The target is a bacterial glyoxalase.

Target sequence: MRLVSTVIYVDDVVRTIGFYEAAFGCGVKFLDADVRMPGRIDGQVYQFAELDVAGATLQFGTHALGALLMPGFERPSGGGPSGVEIAFYTDDVPGAFARAVAAGATPLRAPETMPWGQEVAYVRSLEGTFIGLCAPIGEPADPS

Starting minibinder sequence: PEGLIIRLILTEDGIIVEVDPDGPPVVEEGDEVVELIFKNPDDLEDNIESARRYAEMLYPAYLERRRQ

Predicted complex (target, then binder):
């Protein structure tokens, strides 16, 4: 099996991808602002987008679209995240944190050097996803 | 619009992918058209793969609508 994408479901894909571009520099690959599917409900929004994040694929769909595609789909309650974190590497954690907050992110933890020497900050994205902003730790840590 | 247009034509016989079309789609009754604008045209093969994958996600629902 091969992981090809992660999909985050939101109320407004157009607004969300604008936030990700402004906050984190994520490039919008494409947007379908009016997804045509059977079973659509009048007054609900059906949108889908794909972002390229330095070679990784991140996608967004509206909650209404998720409900059409997946039996048992439920939108997160209470405006909280679904237990997902997206982590970005950046050489400028304070600058990335400031840009994210200026774009509308909720600050969770200001830039701080962790006990292992990594500078880290946390925000919640516009849709409530946890976002880690992390300095790289010198050499790649993955089995390279 | 800025970017590379990839047009997806959903037909009863499959999906037609047109890269950078220069005119209106040639369609038959019951065909559906989705146009995607790719902001960065530099990696054409990757853009085509993304567009085709998206069309394949939509295609079962299209066939159900067509069967009606």
């Amino acid at each position: 099996m091969r992981l090809v994408s992660t999909v985050i479901y939101v109320d407004d894909v157009v607004r969300t991808i604008g936030f990700y571009e402004a906050a984190f520099g994520c490039g919008v690959k494409f947007l379908d602002a009016d997804v045509r599917m059977p079973g659509r409900i009048d007054g609900q929004v059906y949108q889908f987008a794909e972002l390229d994040v330095a070679g990784a694929t991140l996608q967004f769909g509206t909650h209404a679209l998720g409900a059409l595609l997946m039996p048992g789909f439920e939108r997160p309650s209470g405006g909280g995240p679904s237990g997902v974190e997206i982590a970005f590497y950046t050489d400028d954690v304070p600058g990335a944190f400031a840009r994210a907050v200026a774009a509308g992110a909720t600050p969770l933890r200001a830039p701080e050097t962790m006990p292992w020497g990594q500078e880290v900050a946390y925000v919640r994205s516009l849709e409530g996803t946890f976002i880690g902003l992390c300095a790289p730790i010198g050499e790649p840590a993955d089995p390279s | 619009p800025e970017g590379l247009i990839i047009r997806l034509i959903l037909t009863e016989d499959g999906i037609i992918v047109e890269v950078d079309p220069d005119g209106p789609p040639v369609v038959e009754e019951g065909d559906e058209v989705v146009e995607l604008i790719f902001k960065n045209p530099d990696d054409l093969e990757d853009n085509i793969e993304s567009a085709r994958r998206y069309a394949e996600m939509l295609y079962p629902a299209y066939l159900e609508r067509r069967r009606q």

Every structure and effect on binding described here is a computed prediction, not a measurement.

## Variant 1: four changes, including Y54

The binder changes are E32→M + L36→M + F38→Y + Y54→R. Binder E32 only grazes target R36, while L36 rests on target F30 and D32, and F38 on target K29 and F30. Y54 lies against target F30, D32 and F48 and hydrogen-bonds to that aspartate.

Following these changes, the complex is predicted to be less stable. The variant has no reliable pose. Disturbing three residues around target F30 is a plausible cause, though none can be singled out.

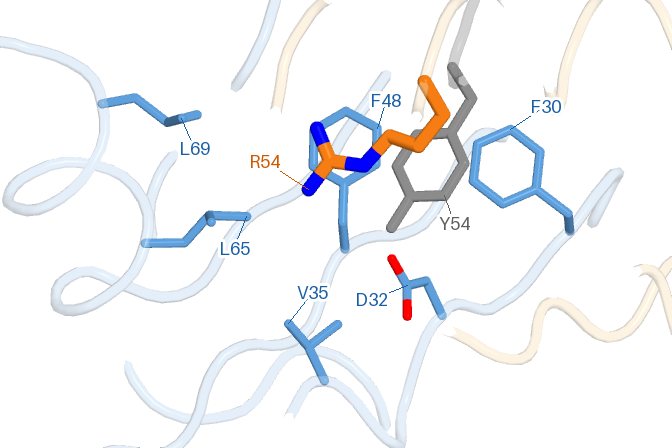
Y54→R near target F30, D32 and F48, with the old side chain gray, the new one orange and target residues blue. Each close-up shows one of several predicted models, with close polar atoms joined by dashes; the text follows the consensus of the predictions, so the two can differ.

## Variant 2: glutamate at 54

Y54→E alone replaces the binder's helix tyrosine that meets target F30, D32 and F48.

Checked in silico, it looks like a downgrade, and the binder cannot be placed with confidence. Glutamate gives up the ring and would bring a negative charge near target D32, both of which probably hurt.

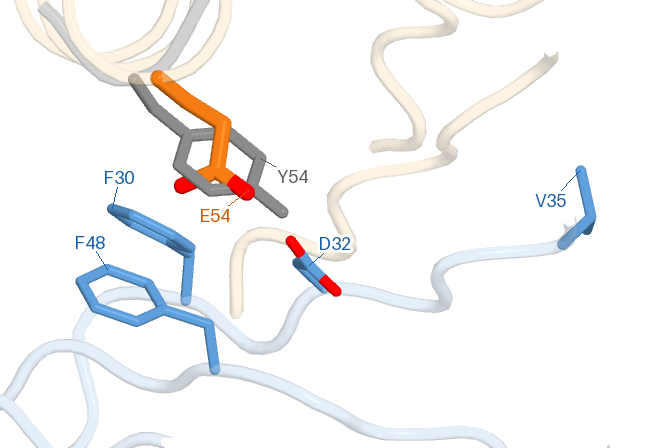
Y54→E with target F30, D32, V35 and F48.

## Variant 3: tyrosine at 46

D46→Y replaces a helix aspartate that forms a salt bridge with target K29.

With the working design, still the starting sequence, as the baseline, this lowers predicted affinity. The tyrosine leans on target K29, and the binder's loop gains contacts with target V28 and L31. However, binder S50 loses its hydrogen bond to target E50, and binder M57 leaves target F48. The gains apparently cannot repay these losses and the missing charge pair.

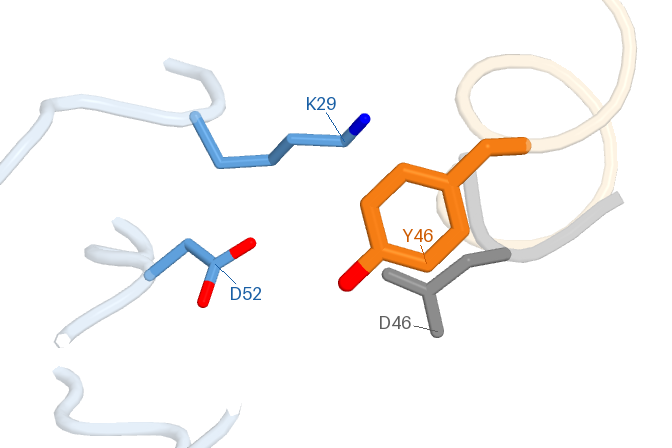
D46→Y beside target K29 and D52.

## Variant 4: asparagine at 32

E32→N alters a residue in the binder's third strand that only brushes target R36.

This is expected to leave the binder better able to bind, and it becomes the working design. N32 has no consistent target contact at this stage, but binder M57 picks up target L69. The benefit may be indirect, and the local contacts don't explain it.

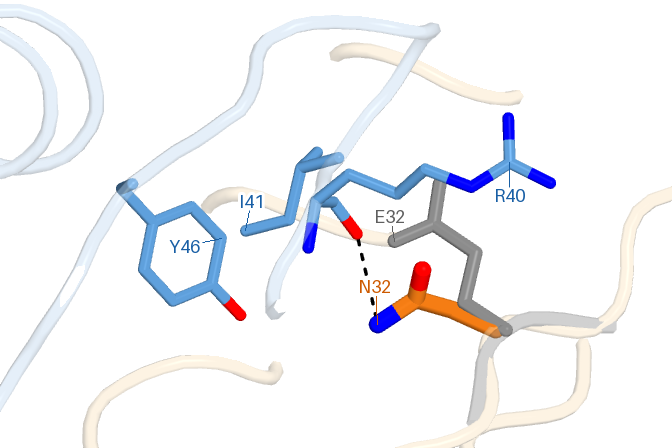
E32→N near target R40, I41 and Y46, with the old binder overlaid on the new pose.

## Variant 5: strand, loop and helix

Next is N32→V + L36→D + Y54→F + R65→K. Binder N32 has no regular partner, and R65 just reaches target L68. L36 and Y54 both cover target F30 and D32, with Y54 also supplying its hydrogen bond and touching target F48.

By the model's reckoning, this is a far weaker binder than the working design. No trustworthy pose emerges. Aspartate at 36 could repel target D32, while phenylalanine lacks the hydroxyl to bond with it, but the effects cannot be separated.

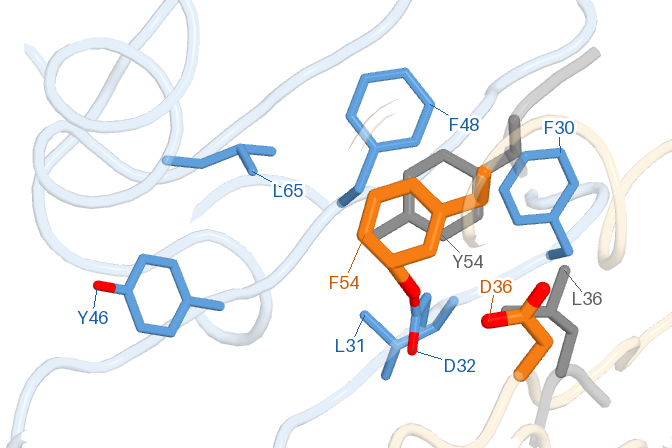
Y54→F and L36→D around target F30, D32 and F48.

## Variant 6: asparagine at 38

F38→N swaps out the loop phenylalanine that lies against target K29 and F30.

If it is introduced, the predicted verdict is a large impairment. N38 hardly reaches either residue, and binder R53 loses its contact with target V4. A small polar amide probably cannot cover the lysine's hydrocarbon stem and the neighbouring ring as phenylalanine does.

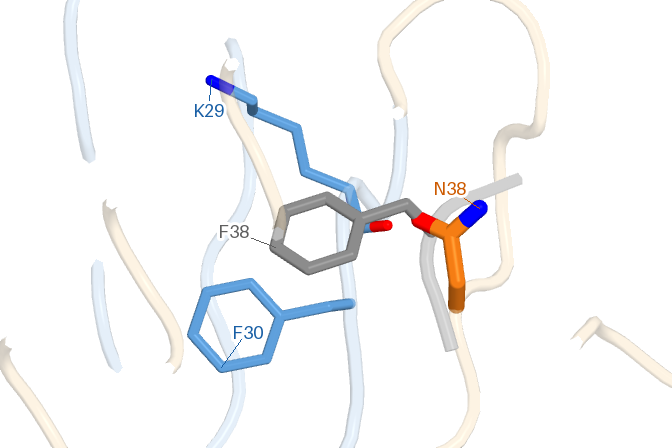
F38→N next to target K29 and F30.

## Variant 7: smaller hydrophobic side chains

L36→V + Y54→L shrinks two binder residues that share target F30 and D32.

Following this pair, the modelled complex is much less stable, with no well-defined arrangement. Greasiness alone seems insufficient, since leucine offers neither the flat face nor the hydroxyl of tyrosine. The valine may contribute too.

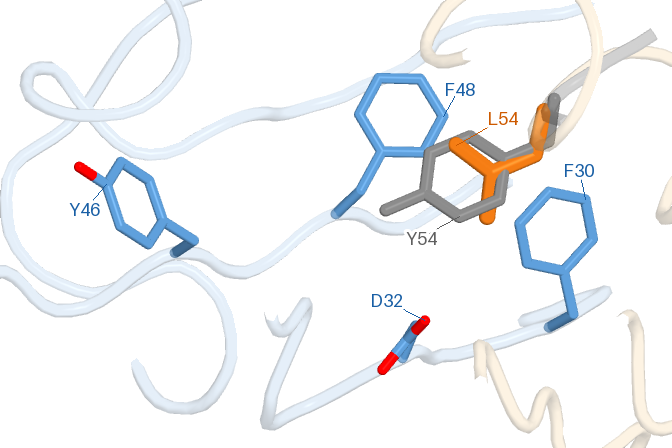
Y54→L among target F30, D32, Y46 and F48.

## Variant 8: two tyrosines, a leucine and a glutamine

The changes are V34→Y + E35→L + D46→Q + L58→Y. Binder V34 lightly touches target D32, and E35 has no lasting contact. D46 pairs with target K29, and L58 skims target L65 and L69.

In silico, this looks like a major downgrade, and its pose is too uncertain to read. The tyrosines may crowd the interface, and neutral glutamine cannot keep the salt bridge.

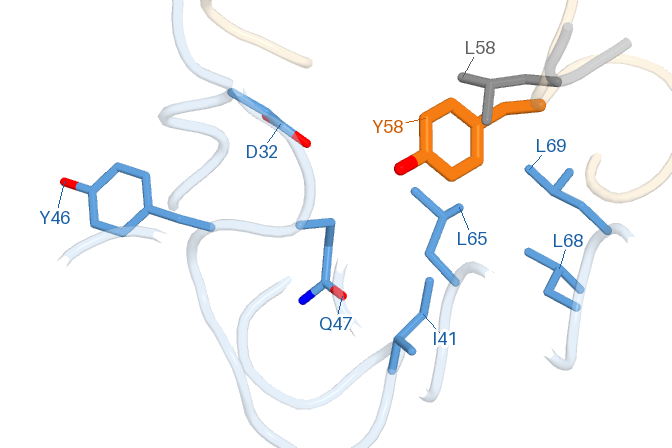
L58→Y with target L65, L68 and L69.

## Variant 9: methionine at 39

K39→M replaces a loop lysine that makes only glancing contact with target E21, V28 and K29.

Predicted affinity stays about level with the working design, so the change is not kept. M39 makes a backbone-to-backbone hydrogen bond with target K29, and binder R65 bonds to the backbone of target P38. Extra hydrogen bonds need not bring a net gain, perhaps because they replace bonds to water.

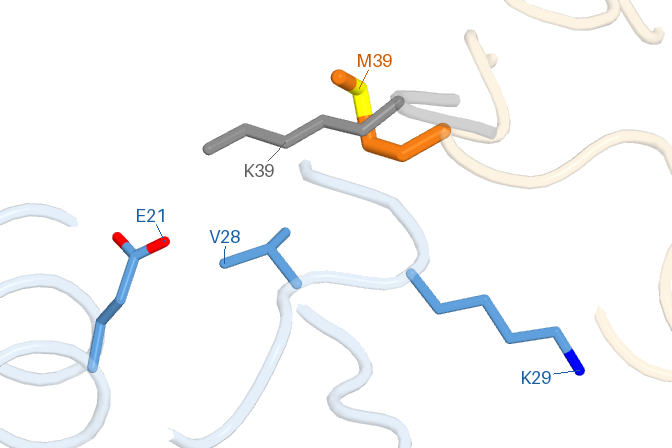
K39→M near target E21, V28 and K29.

## Variant 10: positions 34 and 65

V34→I + R65→A alters two binder residues with faint contacts, to target D32 and L68 respectively.

The pair is predicted to leave the binder better able to bind, and both join N32 in the working design. I34 still only grazes target D32, while A65 settles against target P38. A methyl group may suit that proline better than a long, charged arginine does, although neither change is tested alone.

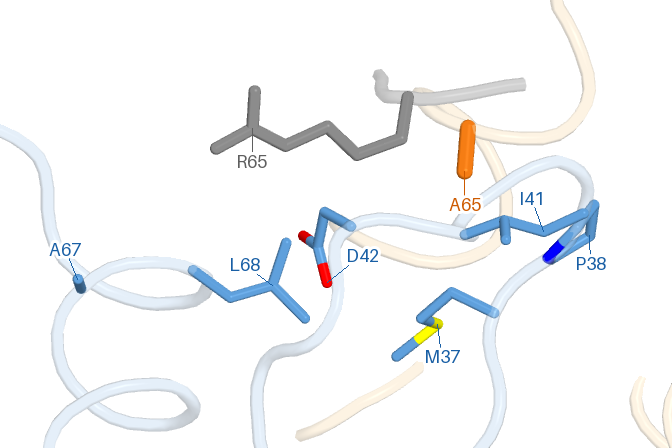
R65→A near target M37, P38 and L68.

## Variant 11: the loop and the N-terminus

This variant is P1→S + E35→D + L36→P + K39→M. Binder P1 and E35 have no persistent contacts, L36 sits on target F30 and D32, and K39 brushes target K29.

The model rates it a stronger binder than the working design, and all four changes carry forward. P36 keeps target F30, D35 just reaches target D32, and S1 stays free. M39 rests on target V28, and the backbones of binder I37 and M39 hydrogen-bond to those of target L31 and K29. Binder S50 gains packing against target K29 and F30, while binder A61 leaves target L68.

Proline may hold the loop in a shape that pairs with the target strand. That is only an inference, but K39→M was neutral alone, so it is unlikely to be the whole explanation.

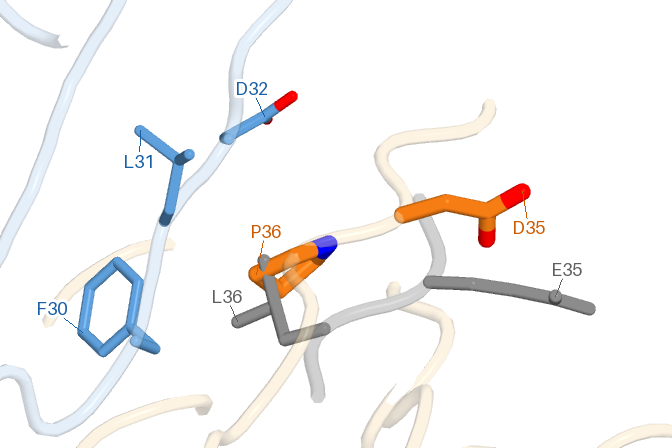
L36→P and E35→D along target F30, L31 and D32.

## Variant 12: positions 34 and 38

In I34→V + F38→S, the binder's isoleucine by now lies against target R36 and M37, and its phenylalanine against target K29 and F30.

With both introduced, the computed verdict is severe impairment, and no dependable pose remains. Losing the ring is the likelier cause, given F38→N and the fact that earlier working designs tolerate valine at 34.

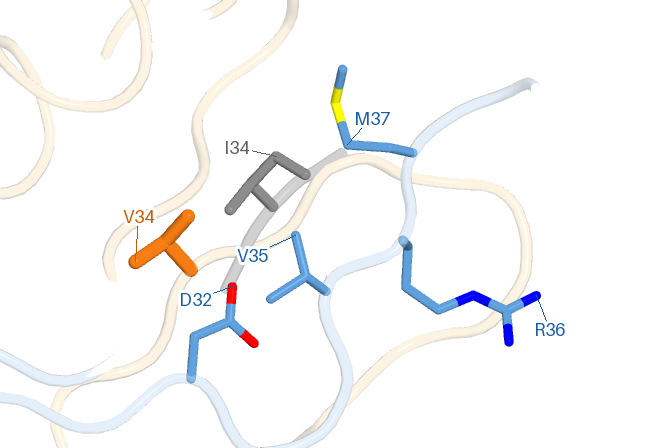
I34→V near target V35, R36 and M37, with the variant overlaid on the earlier design's pose.

## Variant 13: three aromatics and a leucine

Here the changes are I37→W + F38→Y + Y54→F + A61→L. Binder I37 pairs its backbone with target L31, F38 covers target K29 and F30, Y54 meets target F30, D32 and F48, and A61 touches target L69.

Following these changes, the complex is expected to be far less stable. The binder finds no convincing placement. Added bulk may obstruct a close fit, and Y54→F again removes the hydroxyl available to target D32.

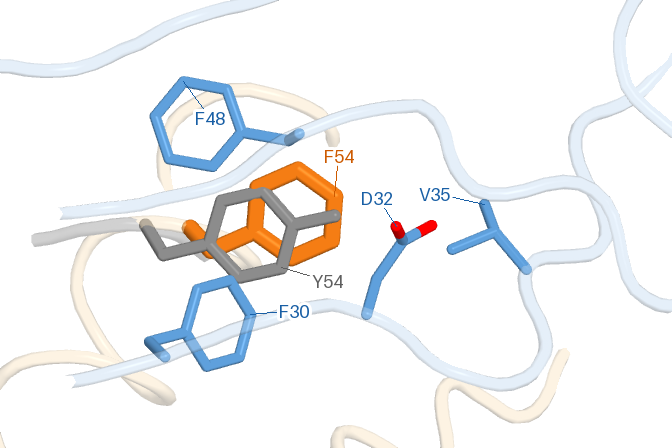
Y54→F with target F30, D32, V35 and F48.

## Variant 14: positions 34, 36, 46 and 58

The set is I34→L + P36→Y + D46→L + L58→A. Binder I34 contacts target R36 and M37, P36 sits on target F30, D46 pairs with target K29, and L58 nestles among target V35, M37 and L69.

Checked computationally, it looks like a steep downgrade. The pose shifts, leaving L46 without a steady partner and the other three with only light contacts. Binder I37 loses its backbone bond to target L31, and binder D35 comes near the like-charged target D32. The loop seems to slip out of alignment while the helix loses its grip.

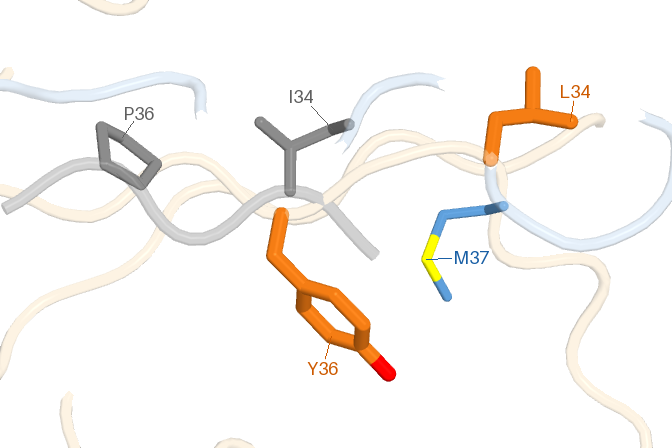
P36→Y and I34→L with target M37, the old binder overlaid on the new pose.

## Variant 15: glutamate at 39

M39→E changes the binder residue that rests on target V28 and shares a backbone hydrogen bond with target K29.

Against the working design, computed affinity remains near baseline, and M39 stays. E39 keeps both contacts. Lysine, methionine and glutamate fare similarly in single swaps, which suggests that side-chain identity matters little here.

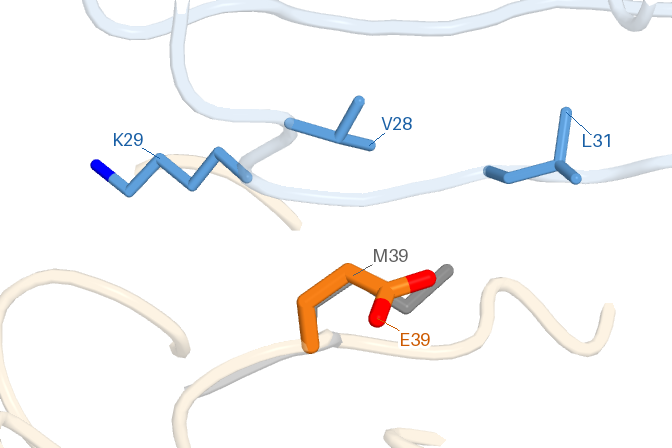
M39→E beside target V28, K29 and L31.

## Variant 16: positions 10, 38, 46 and 62

The changes are L10→Q + F38→W + D46→E + Y62→R. Binder L10 grazes target M37, F38 covers target K29 and F30, D46 pairs with target K29, and Y62 lies on target P38.

By the model's estimate, this is a much weaker binder than the working design. E46 keeps the salt bridge, but Q10 has no stable contact and R62 only skims target L68. The pose moves, with W38 meeting target V28 and L31 and taking over binder I37's backbone bond, while binder P36 leaves target F30. The larger ring may push the loop out of register, though it is not tested alone.

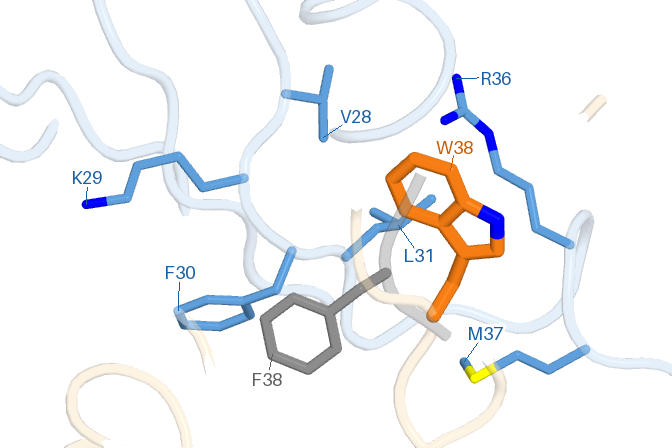
F38→W along target V28, K29, F30 and L31, with the old binder overlaid on the new pose.

## The overall best and what the target favors

The best design is variant 11, carrying P1→S + E32→N + V34→I + E35→D + L36→P + K39→M + R65→A. It is predicted to bind far better than the start, with a confidently modelled interface.

Final sequence: SEGLIIRLILTEDGIIVEVDPDGPPVVEEGDNVIDPIFMNPDDLEDNIESARRYAEMLYPAYLEARRQ

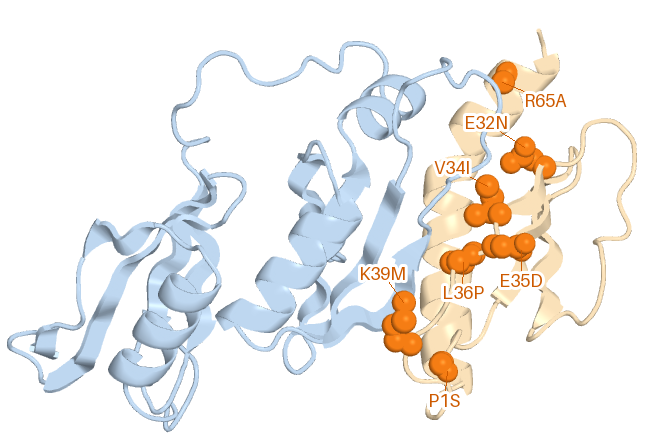
The whole final complex, with the target pale blue, the binder pale orange and side chains that differ from the start as orange spheres.

The predictions favor a binder that surrounds target F30 and pairs its loop backbone with target K29 and L31. Single changes give the clearest support to three binder residues: F38 for aromatic packing, Y54 for a ring plus a hydrogen bond to target D32, and D46 for a negative charge facing target K29. Proline fits at binder position 36, while 39 accepts long side chains of differing charge.

Around that core, the favored surface is mostly nonpolar. Binder I34, M57, L58, A61, Y62 and A65 cover target V35 through P38, F48 and L69. Small polar residues complete the fit, with binder N32 bonding to the backbone of target R36 and binder S50 to target K29 and E50.

The predictions argue against small polar residues at binder position 38, an acid at 54, and giving up the salt bridge at 46. Combinations that enlarge the side chains at 36 to 38 also fare poorly, so avoid bulk that could displace this loop from the target strand.